# Shaping a minibinder against a Corynebacterium YdhG-like protein

The target was a YdhG-like domain-containing protein from Corynebacterium.

Target sequence: MAVQHMTDETIAEFFADHLSRVDDDMQRAVALEVLEWVHEKYPELGVRIAWSQPMFTLDGTFIIGFSYAKKHMAIAPERAGIEKFADEFDARGLSYGKMMVRFPWPKDGKAESMPLDLLAKMIEFNMEDKRGMTTFWR

Starting binder: QLSFDEYEDIIFFAAYEVDKIDPDKGATLFQLLEEFFSATDDEARNKVIEKFLKFMEKLEKEQ

In silico complex, binder last:
């Protein structure tokens, strides 16, 4: 299906339709706030929706992706990102597979209670490790 | 037996790895991943899983 790229919109405007799928009001607000936080902290990253997944890119290469479920926000840092941080996932008791790590929705409803420090580490790892790449995936 | 969360990861991993070898088959698997992410109920998710398992069985026979 067609890839949607953010151009002149705000994060809230660009993701409004996609996030309408998140039925829970708190979860929808937290999801939006995390996307806004990534965009503010890493303004050099492009913003798109591909395969019905919000994602951020560096010069067209994949950096991080998001999906949403009833119990968690899932973070996709590419296979290498999972491998790099698996010990920290284990230490924090986070569930993960080969492609995604699962951040439980915050009990207090605040985005800042999410493991945003770990999210930043994954983003920054990929931004450095994939610098100069010309393909979407490693 | 496997949860939808586990299948989400498995489909993504398959799409990612197959795309490196055969971009056409990788594109098919990413389309299935999109269908999975877009599904609004468990019946739709199960239909995607059935398509995925059938496609993967076919790929294994071609090896």
């Amino acid at each position: 299906m067609a890839v949607q790229h953010m151009t002149d919109e705000t994060i809230a405007e660009f993701f409004a339709d996609h996030l309408s799928r998140v039925d829970d009001d708190m979860q929808r607000a937290v999801a939006l706030e995390v996307l806004e936080w990534v965009h503010e902290k890493y303004p050099e990253l492009g913003v798109r929706i591909a395969w019905s997944q919000p994602m951020f890119t560096l010069d067209g290469t994949f950096i991080i992706g998001f999906s949403y479920a009833k119990k968690h926000m899932a973070i996709a840092p590419e296979r290498a990102g999972i491998e790099k941080f698996a010990d920290e996932f284990d230490a924090r008791g986070l569930s993960y597979g080969k492609m995604m790590v699962r951040f439980p929705w915050p009990k207090d409803g605040k985005a800042e209670s999410m493991p945003l420090d770990l999210l930043a580490k994954m983003i920054e790892f990929n931004m450095e490790d994939k610098r100069g790449m010309t393909t979407f995936w490693r | 037996q496997l949860s939808f969360d586990e299948y989400e990861d498995i489909i993504f991993f398959a799409a990612y790895e197959v795309d490196k070898i055969d971009p056409d088959k990788g594109a098919t698997l990413f389309q299935l991943l999109e269908e999975f992410f877009s599904a609004t109920d468990d019946e739709a998710r199960n239909k995607v899983i059935e398509k995925f398992l059938k496609f993967m069985e076919k790929l294994e026979k071609e090896q």

Every structure and outcome here was computed, and none was measured experimentally.

## The faces of the first two helices

Round 1 gave the binder isoleucine in place of Asp5, phenylalanine in place of Glu8, serine in place of Asp9 and methionine in place of Phe37. The acids had hydrogen-bonded to the target's Arg102, Ser67 and Lys98–Met100 backbone, respectively, while Phe37 lay against its Gln53 and Ser67. The variant ranked far lower than the starting design. It had no reliable placement, perhaps because so much polar anchoring vanished together.

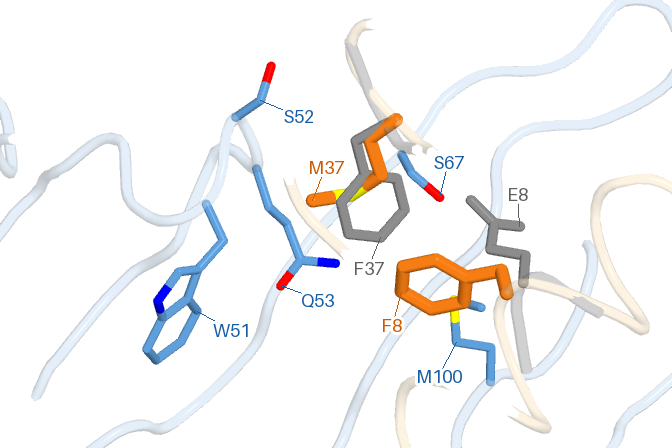
Binder Met37 and Phe8 near target Gln53, Ser67 and Met100, overlaid on the earlier pose, with old side chains gray, new ones orange and target residues blue. In every panel, a dashed line is a polar contact in that particular model; only those that persist from model to model count as bonds in the text.

Round 2 tried arginine in place of Glu17, glutamate in place of Asp19, tyrosine in place of Lys20 and asparagine in place of Gln31. Glu17 had formed a salt bridge with the target's Arg79; the others only grazed the target. This ranked far lower too, with no dependable pose. Facing one arginine with another may have contributed.

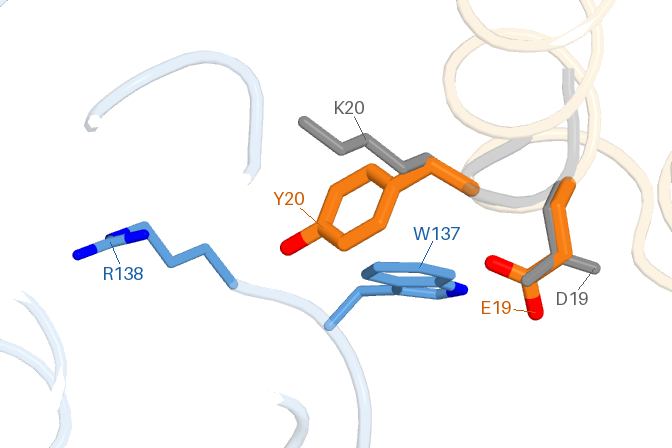
Binder Tyr20 and Glu19 near target Trp137 and Arg138, overlaid on the earlier pose.

Round 3 put alanine in place of both Phe12 and Asp19, and glutamine in place of Phe37. Phe12 had nestled among the target's Ala76, Met99, Met100 and Trp137, Asp19 had brushed Trp137, and Phe37 had covered Gln53 and Ser67. The design ranked higher and became the incumbent, carrying all three forward.

Ala12 touched the target's Met100, Ala19 met Trp51, and Gln37 hydrogen-bonded to Ser67. Binder Asp5 and Asp9 gained salt bridges to target Arg102, although Asp9 lost its backbone bonds, and binder Tyr16 bonded to target Gln53. Shedding bulk may have let the helices settle differently, but no substitution can be credited alone.

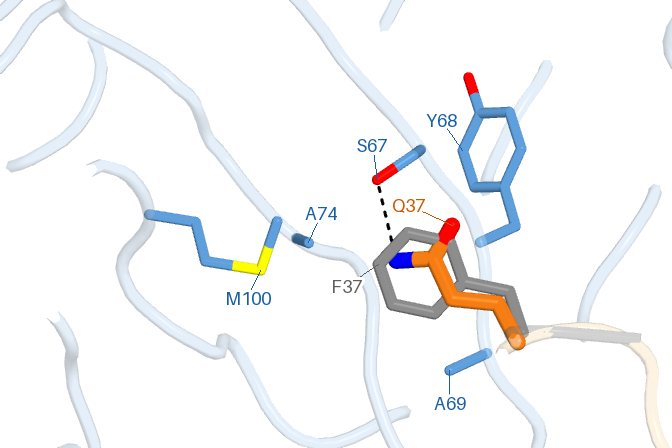
Binder Gln37 near target Ser67 and Ala69, with the old binder overlaid on the new pose.

## Around the target's Trp51 and Arg102

Round 4 introduced alanine in place of Pro23, glutamate in place of Gly26 and valine in place of Leu33. The first two had skimmed the target's Trp51, and Leu33 its Gln53 and Met100. The result ranked far lower and could not be placed reliably. Such light contacts hardly explain that.

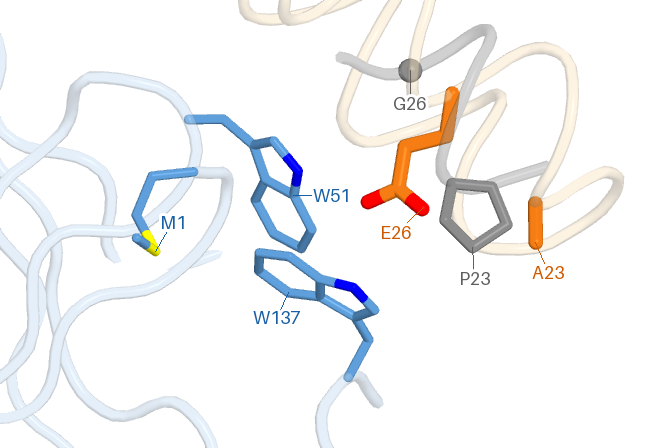
Binder Glu26 and Ala23 near target Trp51 and Trp137.

Round 5 used tyrosine in place of Glu8, serine in place of Gly26 and glutamine in place of Glu34. Glu8 now engaged the target's His72, Met100 and Arg102, Gly26 skimmed Trp51, and Glu34 paired with Arg21 and Ser52. The ranking fell steeply. Tyr8 and Gln34 kept hydrogen bonds, and Ser26 added one to target Trp51, but neutral side chains could not preserve the salt bridges to either arginine, a plausible cost.

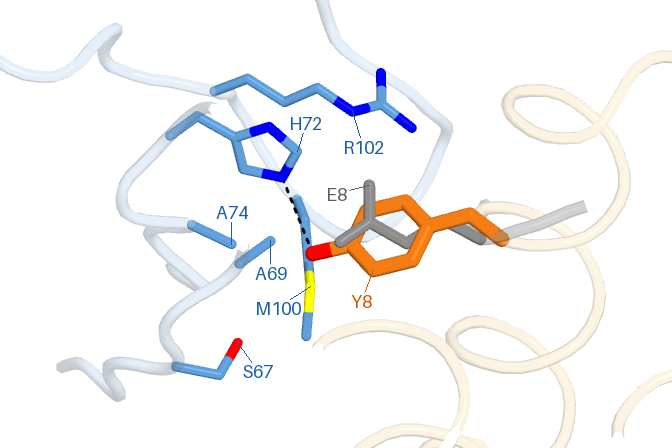
Binder Tyr8 near target His72, Met100 and Arg102.

In round 6 came isoleucine in place of Asp5, leucine in place of Phe13, glutamate in place of Gly26 and valine in place of Phe30. Asp5 had paired with the target's Arg102, Phe13 had rested on Lys98 and Met99, and Phe30 on Gln53 and Trp51, which Gly26 grazed. This ranked far below the incumbent. No trustworthy pose emerged, and lost aromatic cover over Trp51 is one suspect.

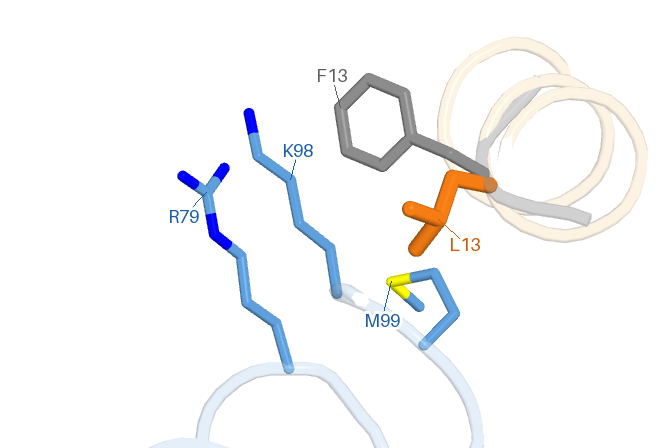
Binder Leu13 near target Lys98 and Met99, overlaid on the earlier pose.

Round 7 placed asparagine in place of Asp9, tryptophan in place of Phe13, tyrosine in place of Phe30 and serine in place of Arg45. Asp9 had bridged to the target's Arg102, the rings had covered Lys98/Met99 and Trp51/Gln53, and Arg45 had brushed Lys70. It ranked much lower. The new rings kept those partners, but Asn9 offered Arg102 only a neutral hydrogen bond, and binder Tyr16 left target Gln53 and Ala76 for Glu78. Either shift might have hurt.

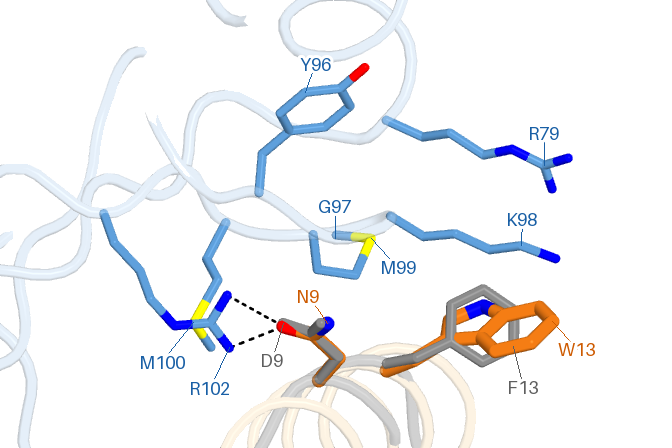
Binder Asn9 and Trp13 near target Lys98, Met99 and Arg102.

## The strands around the target's Gln53 and Ser67

Round 8 combined aspartate in place of Glu8, phenylalanine in place of Tyr16, methionine in place of Phe30 and tyrosine in place of Gln37. Glu8, Tyr16 and Gln37 had hydrogen-bonded to the target's His72, Gln53 and Ser67, respectively, and Phe30 had leaned on Trp51. The combination ranked far lower, without a credible pose. Shortening the acid and removing Tyr16's hydroxyl may have broken bonds that need precise reach.

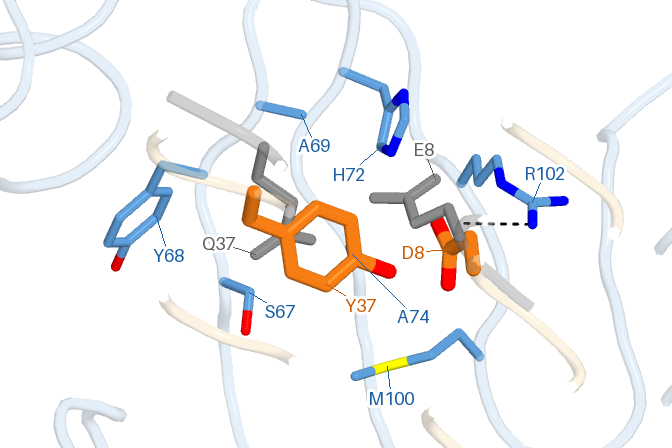
Binder Tyr37 and Asp8 near target Ser67, His72 and Arg102.

Round 9 brought tyrosine in place of Phe13, leucine in place of Ala27 and glutamate in place of Gln37. The originals had touched the target's Lys98/Met99, Trp51 (faintly) and Ser67/Ala69. Its rank dropped sharply. Tyr13 bonded to target Arg79, Leu27 reached Trp51 and Glu37 held Ser67, yet binder Asp5 and Asp9 lost their salt bridges to Arg102. Local gains apparently came at a price elsewhere.

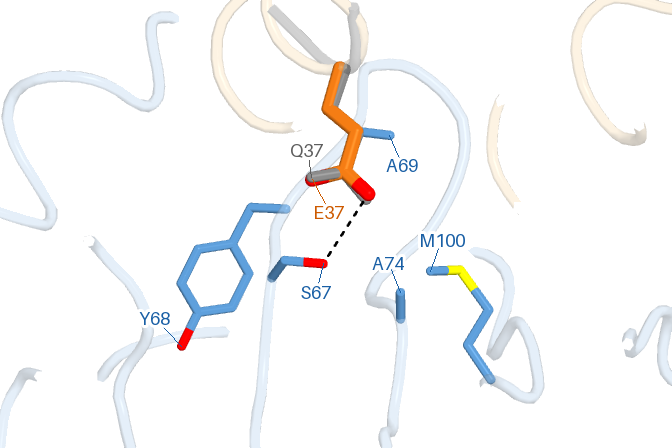
Binder Glu37 near target Ser67 and Ala69.

Round 10 tested isoleucine in place of Glu8, arginine in place of Ala19 and methionine in place of Leu33. Glu8 had held the target's His72 and Arg102, Ala19 had sat against Trp51, and Leu33 had grazed Gln53 and Met100. The variant ranked far lower and its placement was uncertain. Isoleucine cannot pair with Arg102, and arginine may have crowded Trp51.

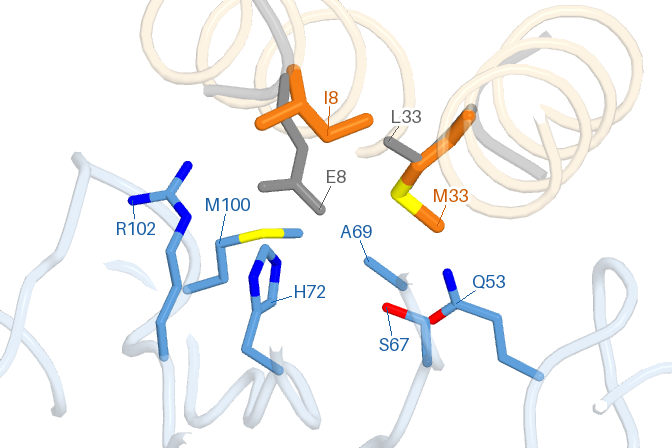
Binder Ile8 and Met33 near target Gln53, His72 and Arg102, overlaid on the earlier pose.

For round 11, the substitutions were proline in place of Asp5, leucine in place of Phe30 and phenylalanine in place of Leu33. Asp5 had engaged the target's Arg102, Phe30 its Trp51 and Gln53, and Leu33, lightly, its Gln53 and Met100. Again the design ranked far lower. Pro5 kept only the backbone bond to Arg102, and Leu30 lost Gln53. Phe33's firmer contact with Met100 apparently could not compensate.

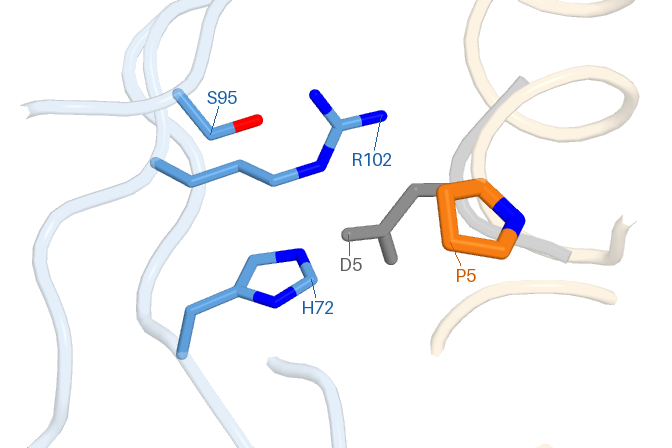
Binder Pro5 near target His72, Ser95 and Arg102.

Round 12 set proline in place of Phe13, leucine in place of Phe30 and methionine in place of Gln37. The rings had covered the target's Lys98/Met99 and Trp51/Gln53, while Gln37 bonded to Ser67. This fell far down the ranking. Much contact survived, but Met37 lost the Ser67 hydrogen bond, binder Glu34 let go of target Ser52, and a mid-helix proline probably strained the binder.

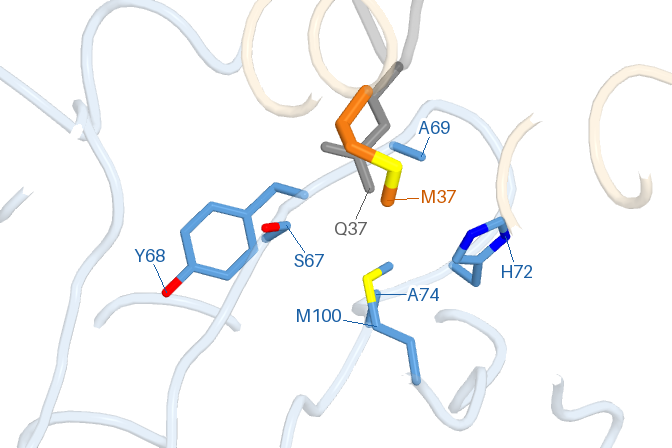
Binder Met37 near target Ser67 and Met100.

## The edges near the target's Lys70 and Arg79

Round 13 supplied asparagine in place of Asp5, threonine in place of Phe13, arginine in place of Ser38 and aspartate in place of Thr40. Asp5 had paired with the target's Arg102 and Phe13 had covered Lys98 and Met99, whereas Ser38 and Thr40 merely brushed Lys70. The variant ranked higher, and all four passed into the new incumbent.

Arg38 formed a salt bridge with the target's Asp23 and hydrogen-bonded to Gln27 and the backbone of Tyr68 and Ala69. Asp40 paired with target Lys70. Each also lay near a like charge, but this new polar network plausibly outweighed the repulsion. Asn5 kept the backbone bond to Arg102 and Thr13 still touched Met99, so neither the old charge nor the old ring seemed essential here.

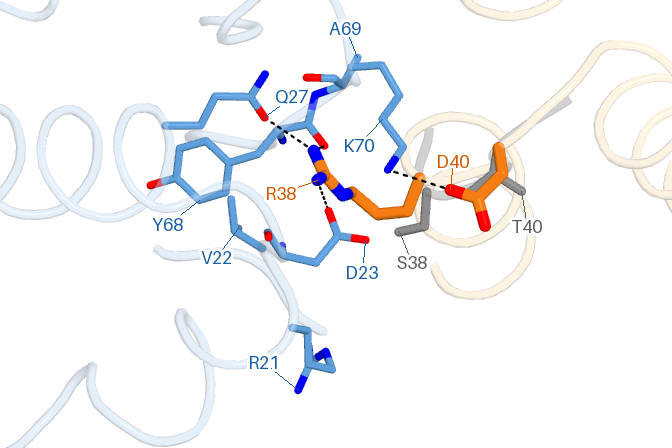
Binder Arg38 and Asp40 near target Asp23, Gln27, Tyr68, Ala69 and Lys70.

Round 14 had lysine in place of Glu8, phenylalanine in place of Tyr16 and tyrosine in place of Glu17. The glutamates had bridged to the target's Arg102 and Arg79, and Tyr16 had bonded to Gln53. It ranked far beneath the incumbent. Lys8 brought positive charge beside Arg102, Phe16 lost the hydrogen bond, and Tyr17 found no stable partner. Any of these could have contributed.

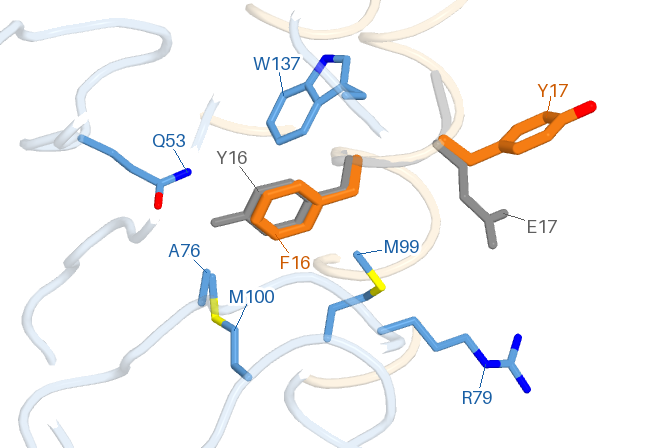
Binder Phe16 and Tyr17 near target Gln53, Arg79 and Trp137.

## The patch beside the target's Trp137

Round 15 tried tryptophan in place of Tyr16, aspartate in place of Glu34, leucine in place of Ala39 and asparagine in place of Arg45. Tyr16 had lain among the target's Ala76, Met99 and Trp137 while bonding to Gln53, Glu34 had held Arg21 and Ser52, and the others had grazed Lys70. The design ranked lower. Trp16 reached target Phe62 and Asp34 kept the salt bridge, but the hydrogen bonds to Gln53 and Ser52 disappeared, perhaps outweighing the added surface.

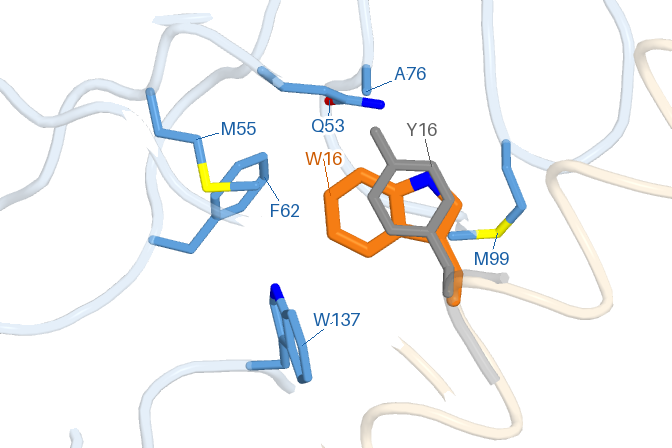
Binder Trp16 near target Phe62, Ala76, Met99 and Trp137.

Round 16 used alanine in place of Glu8, phenylalanine in place of Tyr16 and glutamate in place of Gly26. Glu8 had held the target's His72 and Arg102, Tyr16 had bonded to Gln53, and Gly26 had skimmed Trp51. A much lower rank followed. Glu26 bonded to target Trp137 and Phe16 kept its nonpolar neighbors, but the polar links from positions 8 and 16 were gone, a likely penalty.

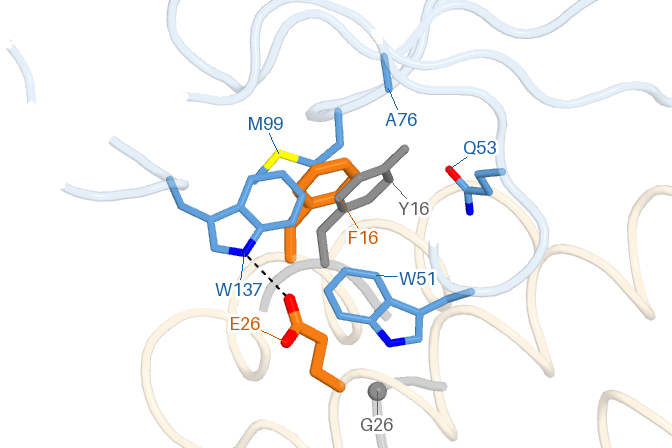
Binder Phe16 and Glu26 near target Trp51, Gln53 and Trp137.

Round 17 introduced arginine in place of Glu8, glutamine in place of Ala19 and lysine in place of Phe30. Glu8 had paired with the target's Arg102, and the other two had rested on Trp51. This ranked far lower, yielding no convincing pose. Repulsion from Arg102 and poorer nonpolar cover for Trp51 are both reasonable explanations.

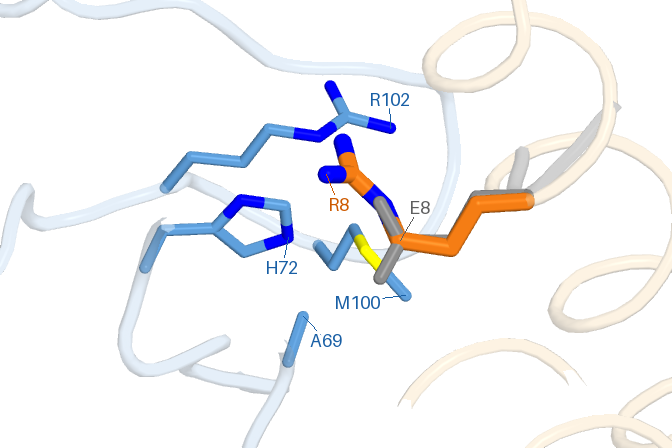
Binder Arg8 near target His72 and Arg102, overlaid on the earlier pose.

Round 18 put glutamate in place of Asn5, isoleucine in place of Tyr16 and leucine in place of Glu34. These had hydrogen-bonded to the target's Arg102, Gln53 and Ser52, with Glu34 also bridging to Arg21. The variant ranked lower. Glu5 gained a bond to target Ser95, but Ile16 lost Gln53 and Ala76, Leu34 made only faint contact, and binder Asp9 traded its Arg102 salt bridge for backbone bonds. The losses presumably dominated.

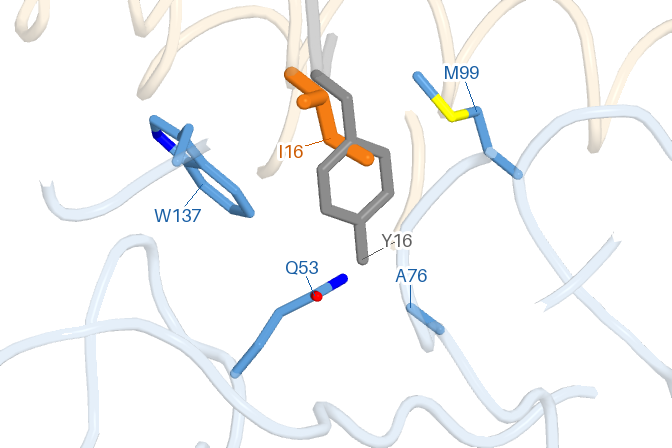
Binder Ile16 near target Gln53, Ala76, Met99 and Trp137.

## What this target wants

The best design came from round 13 and retained round 3's substitutions. It ranked higher than the start and had a confidently predicted interface.

Final binder: QLSFNEYEDIIATAAYEVAKIDPDKGATLFQLLEEFQRADDDEARNKVIEKFLKFMEKLEKEQ

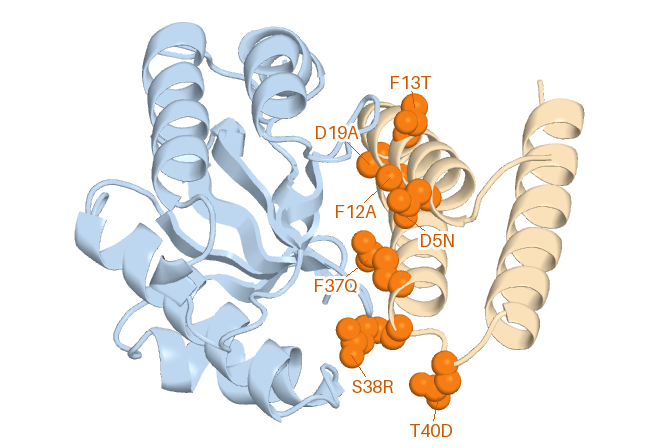
The final complex, with the target pale blue, the binder pale orange and side chains that differ from the start as orange spheres.

The predictions favor binder acids facing the target's arginines: Glu8 and Asp9 at Arg102, Glu17 at Arg79 and Glu34 at Arg21. At binder position 16 they favor tyrosine, whose ring fits the target's Ala76, Met99 and Trp137 while its hydroxyl reaches Gln53. Target Trp51 appears to suit the binder's Phe30 and small Ala19, and target Ser67 the neutral amide of Gln37. Binder Arg38 and Asp40 extend the interface to the target's Asp23 and Lys70, while small side chains suffice at binder positions 12 and 13.

The predictions disfavor removing or reversing those acidic charges, replacing Tyr16 or Phe30, enlarging Gly26, and trading hydrogen bonds for nonpolar bulk. Because every round changed several residues together, these preferences remain inferences.